# Substitutions in an antibody Fv against GrpE

The target was protein GrpE from the Bacteroidota/Chlorobiota group.

Target (residues unprefixed): MTEREIPISDEKEEGMSEEQVKPEERSEHHEELAGVEHHVVEGVDHDAVVEMLEKRIQELEGENETLRDQRLRAIADLDNTRRRAEQDVMTTVQYANEGLLKKLLPIVDDFERSVESATEEQGTDPFVKGVAMIRSKLAKLLEEEGVERIEAVGQPFDVELHEAMMRQPSDKPEDIILTELEPGYTYKGKVIRHAKVIVSAGE

Starting Fv (heavy chain H:, light chain L:, each numbered sequentially): VH: EVQLQQSGADLVKPGASVKLSCTASGFLFFLYDIHWVKQRPEQGLEWIGRIRGESLIAKYDPKFQGKATITTDTSSNTAYLQLSSLTSEDTAVYYCASAHRKTPGIMDYWGQGTSVTVSS VL: DIQMTQSPASLSASVGETVTITCRASGNISHRLAWYQQKQGKSPQLLVYSASVLADGVPSRFSGSGSGTQYSLKINSLQPEDFGSYYCQHSYSLPYTFGGGTKLEIK

The two are predicted to dock like this:
Amino acid sequence: MTEREIPISDEKEEGMSEEQVKPEERSEHHEELAGVEHHVVEGVDHDAVVEMLEKRIQELEGENETLRDQRLRAIADLDNTRRRAEQDVMTTVQYANEGLLKKLLPIVDDFERSVESATEEQGTDPFVKGVAMIRSKLAKLLEEEGVERIEAVGQPFDVELHEAMMRQPSDKPEDIILTELEPGYTYKGKVIRHAKVIVSAGE
Amino acid sequence: EVQLQQSGADLVKPGASVKLSCTASGFLFFLYDIHWVKQRPEQGLEWIGRIRGESLIAKYDPKFQGKATITTDTSSNTAYLQLSSLTSEDTAVYYCASAHRKTPGIMDYWGQGTSVTVSS
Amino acid sequence: DIQMTQSPASLSASVGETVTITCRASGNISHRLAWYQQKQGKSPQLLVYSASVLADGVPSRFSGSGSGTQYSLKINSLQPEDFGSYYCQHSYSLPYTFGGGTKLEIK
């Protein structure tokens, strides 16, 4: 193609901003910044240039689609990560006190043990009454926070709630809990300590 | 020996309130829950609610929320049932019963009952 | 809320007979069922707890059984002192509820 850019009145045309210019008879492709690139180079195959540019367009379209796919995957991954993080935060807030409550349970056990050893006469002493009021405040706090005692005596054994320390022959059906050795507790429905029990072996 | 002694019979006017008492002896009050149970003439038993001696938290059947209030005086080992805005439907015998905290809801000791009559 | 359906509502029987009273829960109550006896003009008394455990002092002619939603009280060799009303009660979740009762009368 012996294409002259003279018919195009835009002499301030920016060319293909590269080092070499490559030449035509239809709507095409010129620049003024590199004076060498404004002249027609004899022997340049216009069909080869067009083919090269079409190949480059196809490459760029492929790269664009790849990047779009990567962007969509990244957006999906971000959304999944955000959703998981929000769920984790909600769970953490809901159960934030679990560790402290677990450490408190041995103290609760000690209070229960002391109460079970007290007599009605001891219960009239003002000092003992004062201690009982403190215990009531602790018991109220635990109940309001969602700490509940696991029911054990008389119930069927459940591995999710109870820990069997021994099996003992009895007149009760097999796997009925006979004795609570150590109380268990739930916190907002989650087991934070299993009840330690003796279960019936039947007979 | 475990005993639950209830207050005497009461005759009250519609729209009034009444406060029934239940005094425990023979056990440490805070080891037990005190339950209140209603029995209308020639009818069955109806659970009103309970107060936990350990935590002092009361819980109610939704049907009795706003009607019944359960309180306690730990110094006298006494639980109370207050009934407000009385109607003829509140005419009944009211029982208190105790349940050990290790076996909640198993009412092993019962008071003698208090008759409440609501008459116009 | 869990409802208790007790049957029969009334039952006539002779001394020496064996009777069975049934109680159905509207949901699983996991053996958290008690039976009470109420004689005329008296307070209820606990007979059975945890579905099958006899309360202290209750004669061995009484027995409780069942699981899930279906429970029964059986009285072998009825005695004169056994006549009265019987109630089941669940303690699985709040509110607790009683069955409608069974009046056991001498034939």

All structures and binding effects described here were predicted by computation, not measured in a laboratory.

## L:p.Arg32Gln

L:Arg32, in CDR-L1, lay against Glu151 and Gln155 in a GrpE loop, forming a salt bridge with the first and a hydrogen bond with the second. With glutamine, the modelled interaction got much weaker, and the starting design was retained. No reliable pose emerged, perhaps because the shorter, neutral amide could not reproduce those contacts.

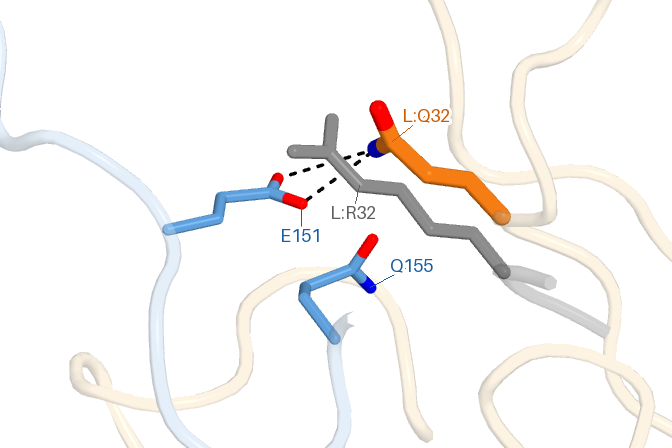
L:p.Arg32Gln is shown near Glu151 and Gln155, with the old side chain gray, the new one orange and target residues blue. In every panel, a dashed line is a polar contact in that particular model; the text goes by what most predictions agree on, which may be fewer bonds.

## H:p.Ser55Phe

H:Ser55, in CDR-H2, sat against helical Ala139 and Lys140 and hydrogen-bonded to Glu143. The substitution was computed to be neutral and was not kept. Phenylalanine rested on Ser136 instead, and H:Glu54 and H:Ile57 lost contacts. A new H:Lys102 salt bridge to Glu180 and an L:Leu54 backbone hydrogen bond to Lys172 may have compensated.

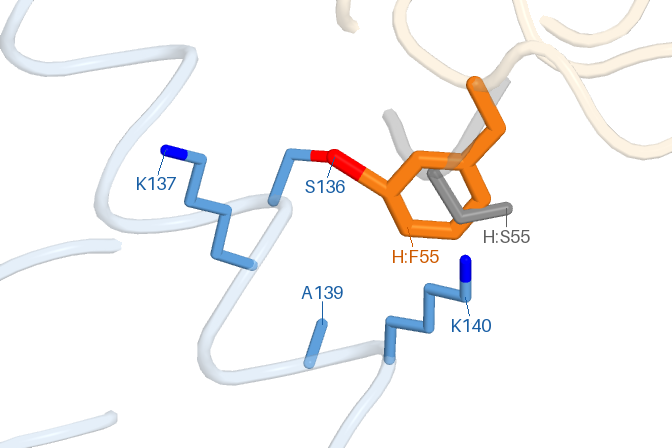
H:p.Ser55Phe is shown near Ser136, Lys137, Ala139 and Lys140, with the old binder overlaid on the new pose.

## H:p.Leu28Ser and L:p.Ser30Gly

H:Leu28, in CDR-H1, packed against Ala118, while L:Ser30, in CDR-L1, grazed Gln155 and Pro156. Expected affinity was essentially unchanged, and neither substitution was retained. H:Ser28 had no persistent contact and L:Gly30 only brushed Gln155, suggesting that both original side chains were peripheral.

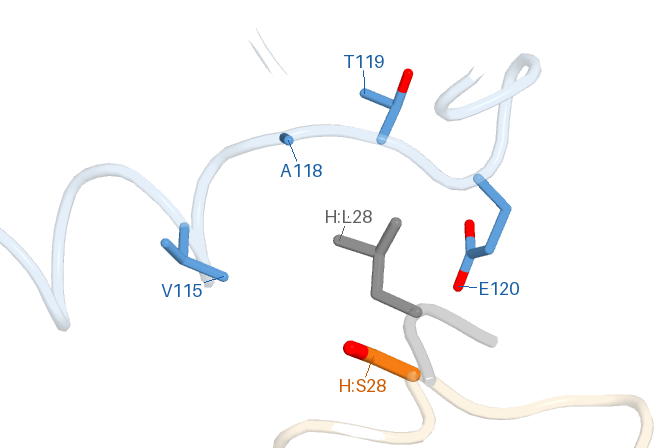
H:p.Leu28Ser is shown near Val115, Ala118, Thr119 and Glu120.

## H:p.Ile57His, L:p.His31Leu and L:p.Ser50Tyr

H:Ile57 (CDR-H2) packed against Lys140 and Glu143, L:His31 (CDR-L1) against Pro156, and L:Ser50 (CDR-L2) against Gly154. This mutant was computed to be strongly unfavorable and was dropped. It had no dependable pose. Tyrosine may have crowded the Gly154 loop, but the three effects could not be separated.

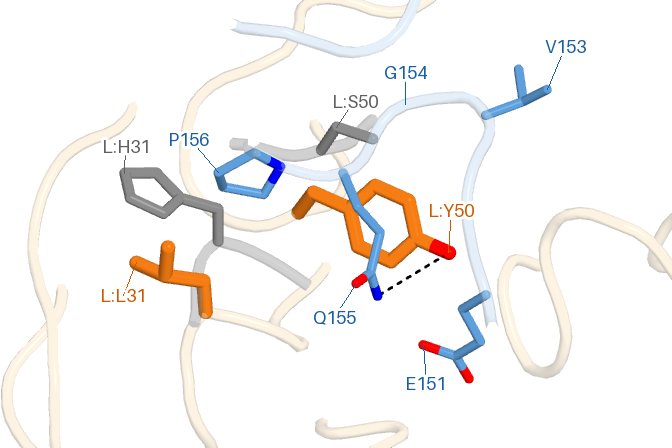
L:p.Ser50Tyr and L:p.His31Leu are shown near Glu151, Val153, Gly154, Gln155 and Pro156.

## H:p.Leu31Gln

H:Leu31, in CDR-H1, made a hydrophobic contact with helical Val115. The modelled interaction got stronger, and this mutant became the best design so far. Glutamine itself held no stable contact, but H:Arg52 gained a salt bridge to Glu143. Meanwhile H:Arg101 stopped packing against Glu112, and H:Glu54 came near that like charge. The benefit may therefore have been indirect.

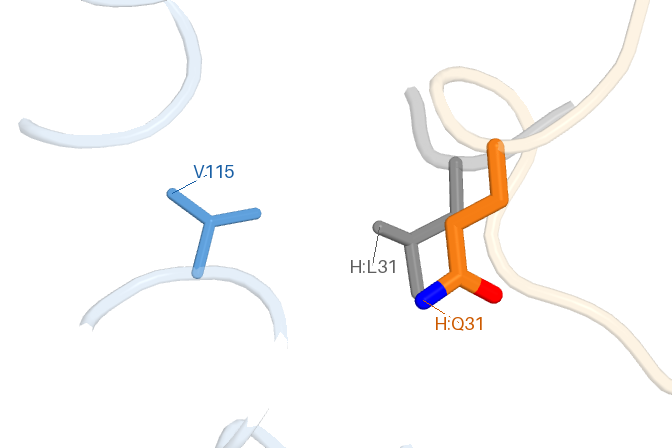
H:p.Leu31Gln is shown beside Val115.

## H:p.Arg52Lys, H:p.Lys102Ile and L:p.Arg32Asn

H:Arg52 (CDR-H2) formed salt bridges with Glu143 and Glu148. H:Lys102 (CDR-H3) paired with Glu116 and lay against the like-charged Arg149, while L:Arg32 engaged Glu151 and Gln155. The combination was expected to reduce affinity sharply and was discarded. No pose could be assigned with confidence, plausibly because three residues that paired with glutamates were altered at once.

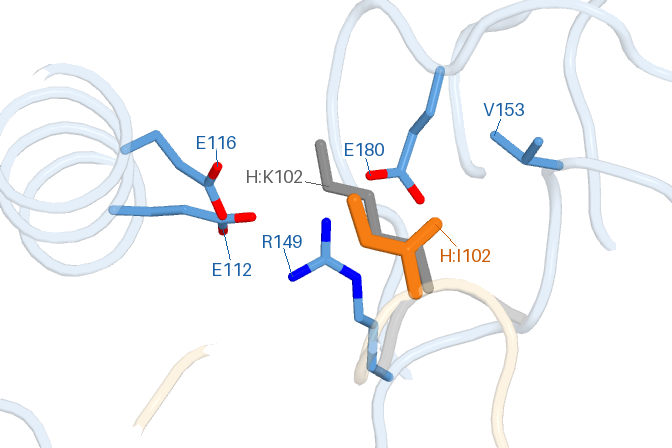
H:p.Lys102Ile is shown near Glu112, Glu116, Arg149, Val153 and Glu180.

## L:p.Arg32His

L:Arg32 still held its salt bridge to Glu151 and hydrogen bond to Gln155. Histidine left the modelled interaction about as strong and was not adopted. It hydrogen-bonded to both residues and packed against Gln155, so the salt bridge appeared replaceable. Since glutamine can also form hydrogen bonds, precise geometry may have mattered more than polarity alone.

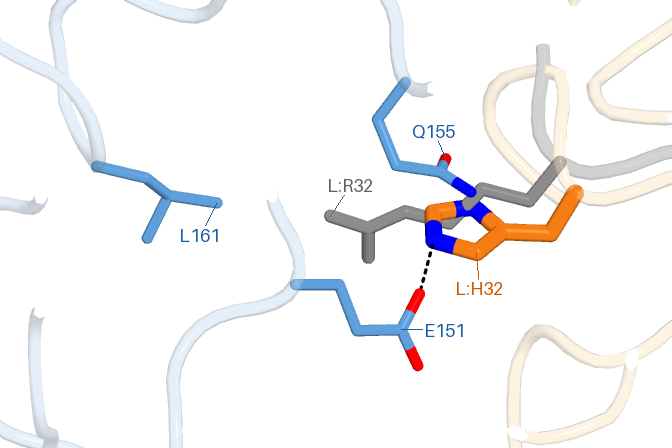
L:p.Arg32His is shown near Glu151, Gln155 and Leu161.

## H:p.Leu56Gly and L:p.Ser30Gly

H:Leu56, in CDR-H2, only skimmed Ser136, as L:Ser30 did Pro156. The pair was computed to be unfavorable and was set aside. H:Gly56 made no lasting contact, L:Gly30 still grazed Pro156, and H:Arg52 lost its salt bridge to Glu143. Glycine may have loosened CDR-H2, although neither substitution was tested alone.

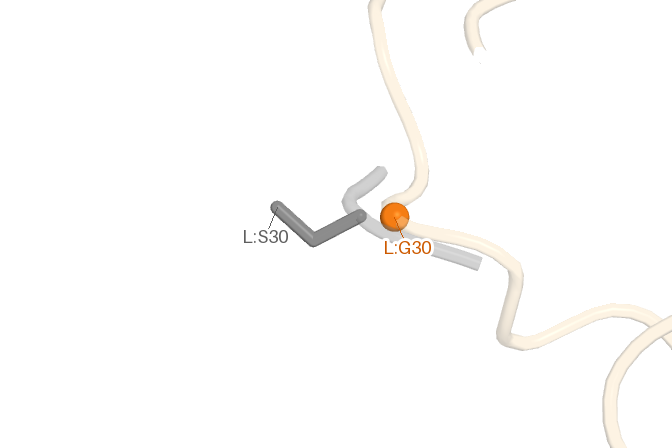
L:p.Ser30Gly is shown with no target residue close enough to draw.

## H:p.Phe30Tyr

The ring of H:Phe30, in CDR-H1, rested on Val115. Tyrosine was expected to leave affinity much the same and was not carried forward. It preserved the packing and added a hydrogen bond to the Val115 backbone, a gain possibly offset by loss of the salt bridge between H:Arg52 and Glu143.

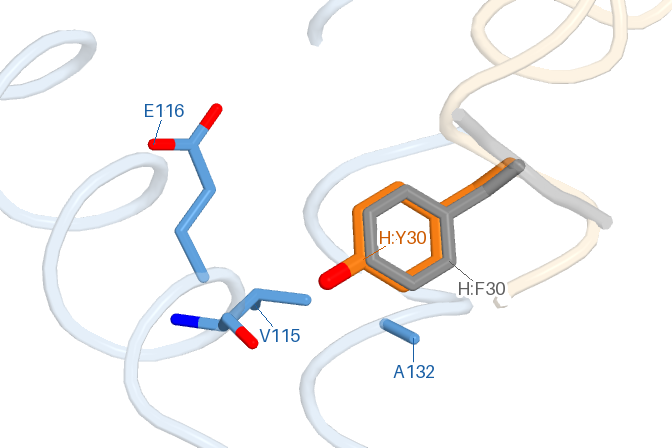
H:p.Phe30Tyr is shown near Val115, Glu116 and Ala132.

## H:p.Leu28Ile, H:p.Phe30Glu and H:p.Thr103Ile

H:Leu28 contacted Ala118 and Glu120, H:Phe30 contacted Val115, and H:Thr103, in CDR-H3, contacted Val153. The modelled interaction got weaker, so the mutant was rejected. The isoleucines still packed against Ala118 and Val153, respectively, but H:Glu30 left Val115 and barely reached Ala132. Exchanging an aromatic ring for a carboxylate beside an acidic helix was a plausible, though unisolated, cause.

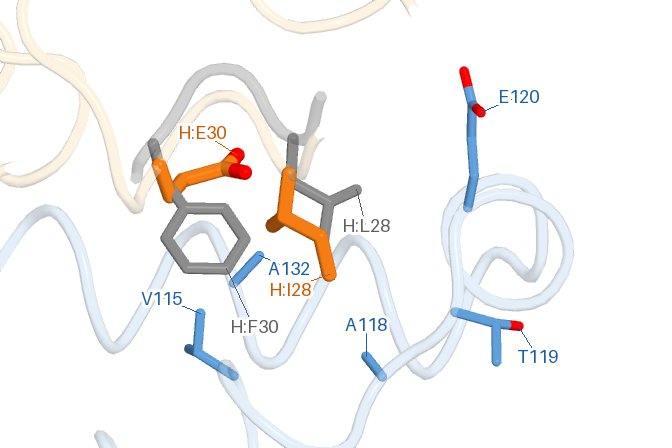
H:p.Leu28Ile and H:p.Phe30Glu are shown near Val115, Ala118, Thr119, Glu120 and Ala132.

## H:p.Thr103Ser

H:Thr103 packed against Val153 in the GrpE loop. Serine was expected to enhance affinity and joined H:Gln31 in the best design so far. It kept that contact, while neighboring H:Lys102 gained packing and a backbone-to-backbone hydrogen bond with Val153. Removing the branching methyl group probably let the two loops approach more closely.

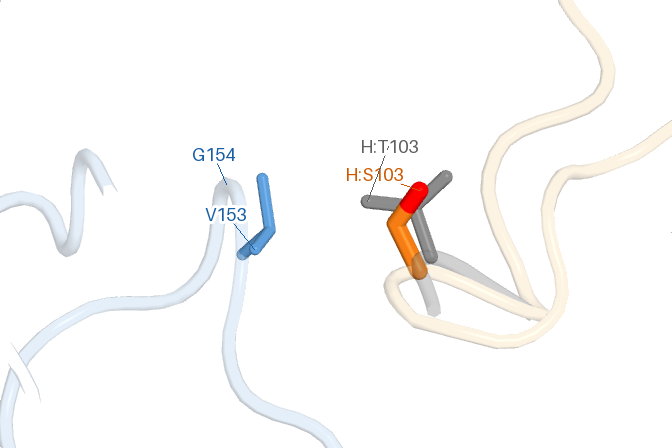
H:p.Thr103Ser is shown near Val153 and Gly154.

## H:p.Pro104Arg and L:p.Tyr96Trp

H:Pro104, in CDR-H3, lay against Glu151, whereas L:Tyr96, in CDR-L3, had no regular contact with GrpE. The pair was computed to be favorable, and both were carried forward. H:Arg104 only grazed Arg149 and Glu151, and L:Trp96 also lacked stable contact. Elsewhere, H:Arg52 gained packing against Glu143 and H:Glu54 moved away from Glu112. These shifts may have helped, but neither substitution could be credited individually.

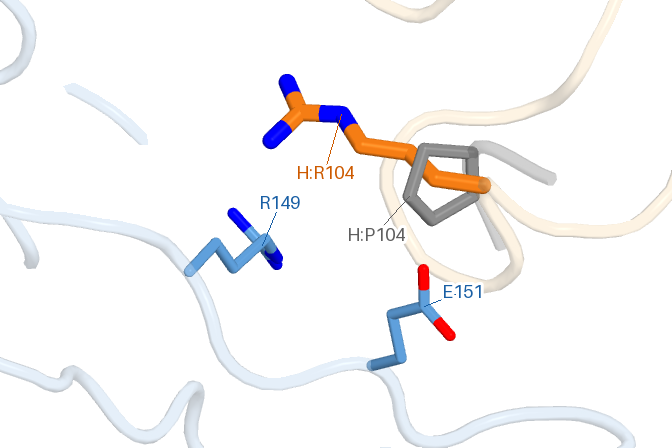
H:p.Pro104Arg is shown near Arg149 and Glu151.

## H:p.Glu54Asp, H:p.Ser55Tyr and L:p.Ser50Tyr

H:Glu54, in CDR-H2, packed against Arg135 and Ala139, with a salt bridge to Arg135 and a backbone hydrogen bond to Ser136. H:Ser55 contacted Ala139, Lys140 and Glu143, and L:Ser50 hydrogen-bonded to the Gly154 backbone. Expected affinity fell steeply, and the mutant was dropped. No credible pose was found. Because position H:55 had tolerated phenylalanine, the shorter acid or the bulk at L:50 seemed likelier causes.

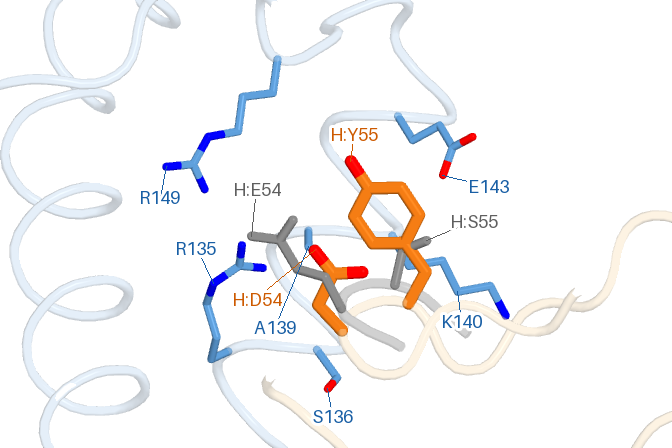
H:p.Ser55Tyr and H:p.Glu54Asp are shown near Arg135, Ser136, Ala139, Lys140, Glu143 and Arg149.

## H:p.Arg101Ile, H:p.Gly105Ser and L:p.Val53Thr

In CDR-H3, H:Arg101 formed salt bridges with Glu112 and Glu116 but sat near the like-charged Arg135 and Arg149, while H:Gly105 brushed Glu151. L:Val53, in CDR-L2, packed against Pro173 and Ile176. The modelled interaction got stronger, making this mutant the best design so far.

H:Ile101 packed against Arg149, and L:Thr53 retained the Pro173 contact. H:Ser105 hydrogen-bonded to Glu151 and Gln155, with further bonds from the H:Arg104 backbone to Glu151 and from L:Ser50 to Gln155. H:Lys102 no longer faced the charge of Arg149, although H:Glu54 again neared Glu112. Less positive-charge repulsion and the added hydrogen bonds together probably outweighed the lost salt bridges.

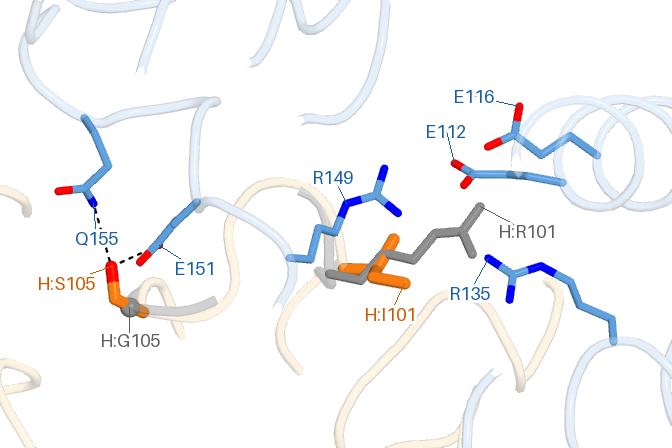
H:p.Arg101Ile and H:p.Gly105Ser are shown near Glu112, Glu116, Arg135, Arg149, Glu151 and Gln155.

## H:p.Gly26Val

H:Gly26, in CDR-H1, made marginal contact with Glu120. Valine was computed to be neutral and was not kept. It had no consistent contact, but H:Phe27 gained packing against Thr119 and Glu120, and two like-charge approaches disappeared. Loss of the hydrogen bond between L:Ser50 and Gln155 may have balanced these gains.

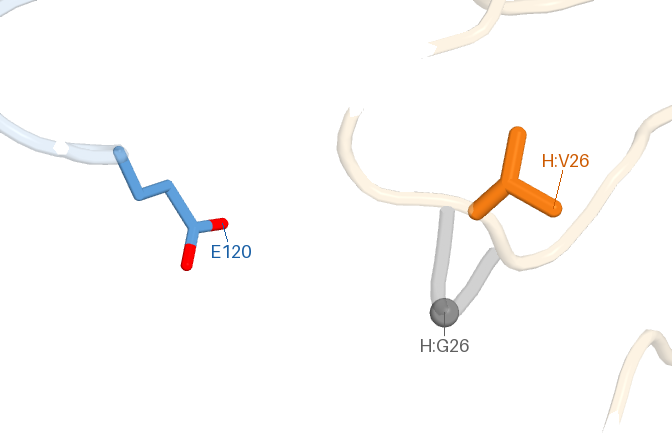
H:p.Gly26Val is shown beside Glu120.

## H:p.Gly26Arg

The same H:Gly26, just within reach of Glu120, was replaced by arginine. The modelled interaction hardly changed, and glycine stayed. H:Arg26 packed against Glu120 and hydrogen-bonded to it through the backbone, but formed no salt bridge. Contacts at this edge of the interface apparently counted for little.

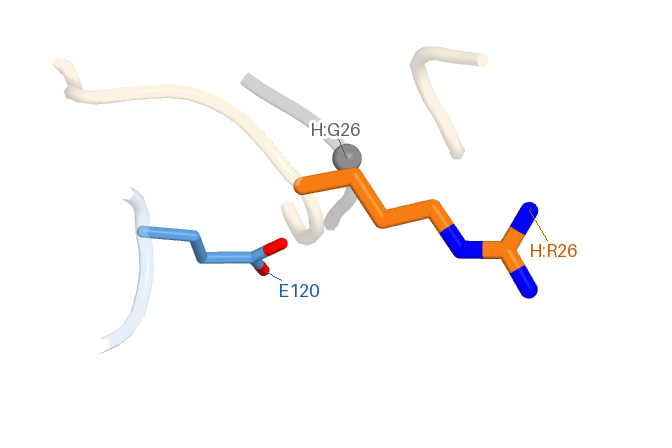
H:p.Gly26Arg is shown beside Glu120.

## H:p.Gly26Lys, H:p.Ile57Phe and L:p.Ser50Asp

H:Gly26 skimmed Glu120, H:Ile57 packed against Lys140 and Glu143, and L:Ser50 hydrogen-bonded to Gln155 and the Gly154 backbone. The mutant was computed to be highly unfavorable and was not retained. It yielded no reliable pose. Since H:26 had accepted arginine, suspicion fell on a ring crowding the helix or an added carboxylate near the acidic loop.

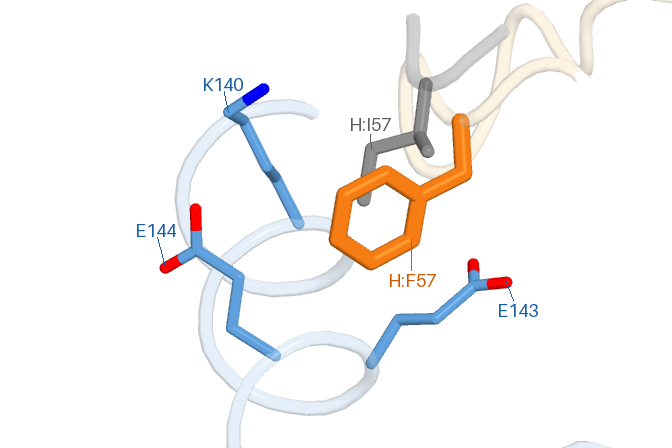
H:p.Ile57Phe is shown near Lys140, Glu143 and Glu144.

## Best design overall

The best design combined H:p.Leu31Gln, H:p.Arg101Ile, H:p.Thr103Ser, H:p.Pro104Arg, H:p.Gly105Ser, L:p.Val53Thr and L:p.Tyr96Trp. Its modelled interaction was far stronger than that of the starting Fv, and its interface was predicted with confidence.

Final sequence: VH: EVQLQQSGADLVKPGASVKLSCTASGFLFFQYDIHWVKQRPEQGLEWIGRIRGESLIAKYDPKFQGKATITTDTSSNTAYLQLSSLTSEDTAVYYCASAHIKSRSIMDYWGQGTSVTVSS VL: DIQMTQSPASLSASVGETVTITCRASGNISHRLAWYQQKQGKSPQLLVYSASTLADGVPSRFSGSGSGTQYSLKINSLQPEDFGSYYCQHSYSLPWTFGGGTKLEIK

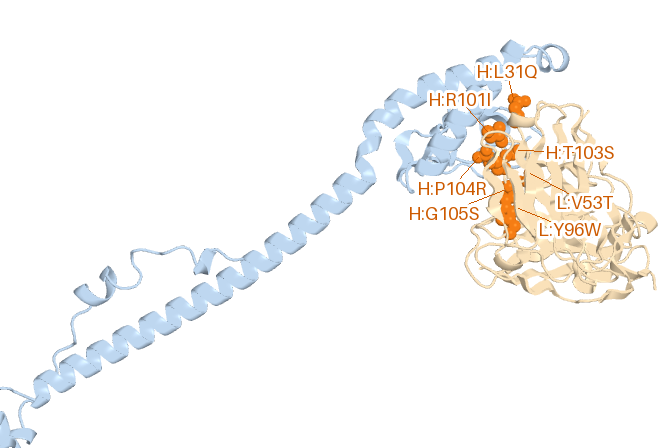
The final complex is shown with GrpE pale blue, the Fv pale orange and side chains that differ from the start as orange spheres.

## What the predictions favored against GrpE

At the loop from Glu151 to Gln155, the predictions favored close hydrogen bonding. This came from the backbone of H:Lys102 and H:Arg104 and from small serines at H:105 and L:50, with another serine at H:103 packing against Val153. Glu151 was best matched by arginine or histidine at L:32. Nearby, uncharged H:Ile101 suited Arg149.

On the helical face, the favored design placed H:Glu54 against Arg135, H:Arg52 against Glu143 and Glu148, and H:Ile57 against Lys140 and Glu143. An aromatic ring at H:30 covered Val115, and H:Gln31 ultimately hydrogen-bonded to Glu116. Positions H:26, H:28 and H:55 tolerated some change without predicted gain.

The predictions argued against glutamine at L:32. Other choices to avoid, seen only in unfavorable combinations, included asparagine at L:32, tyrosine or aspartate at L:50, rings at H:57, glutamate at H:30, glycine at H:56 and shorter charged side chains at H:52 or H:54.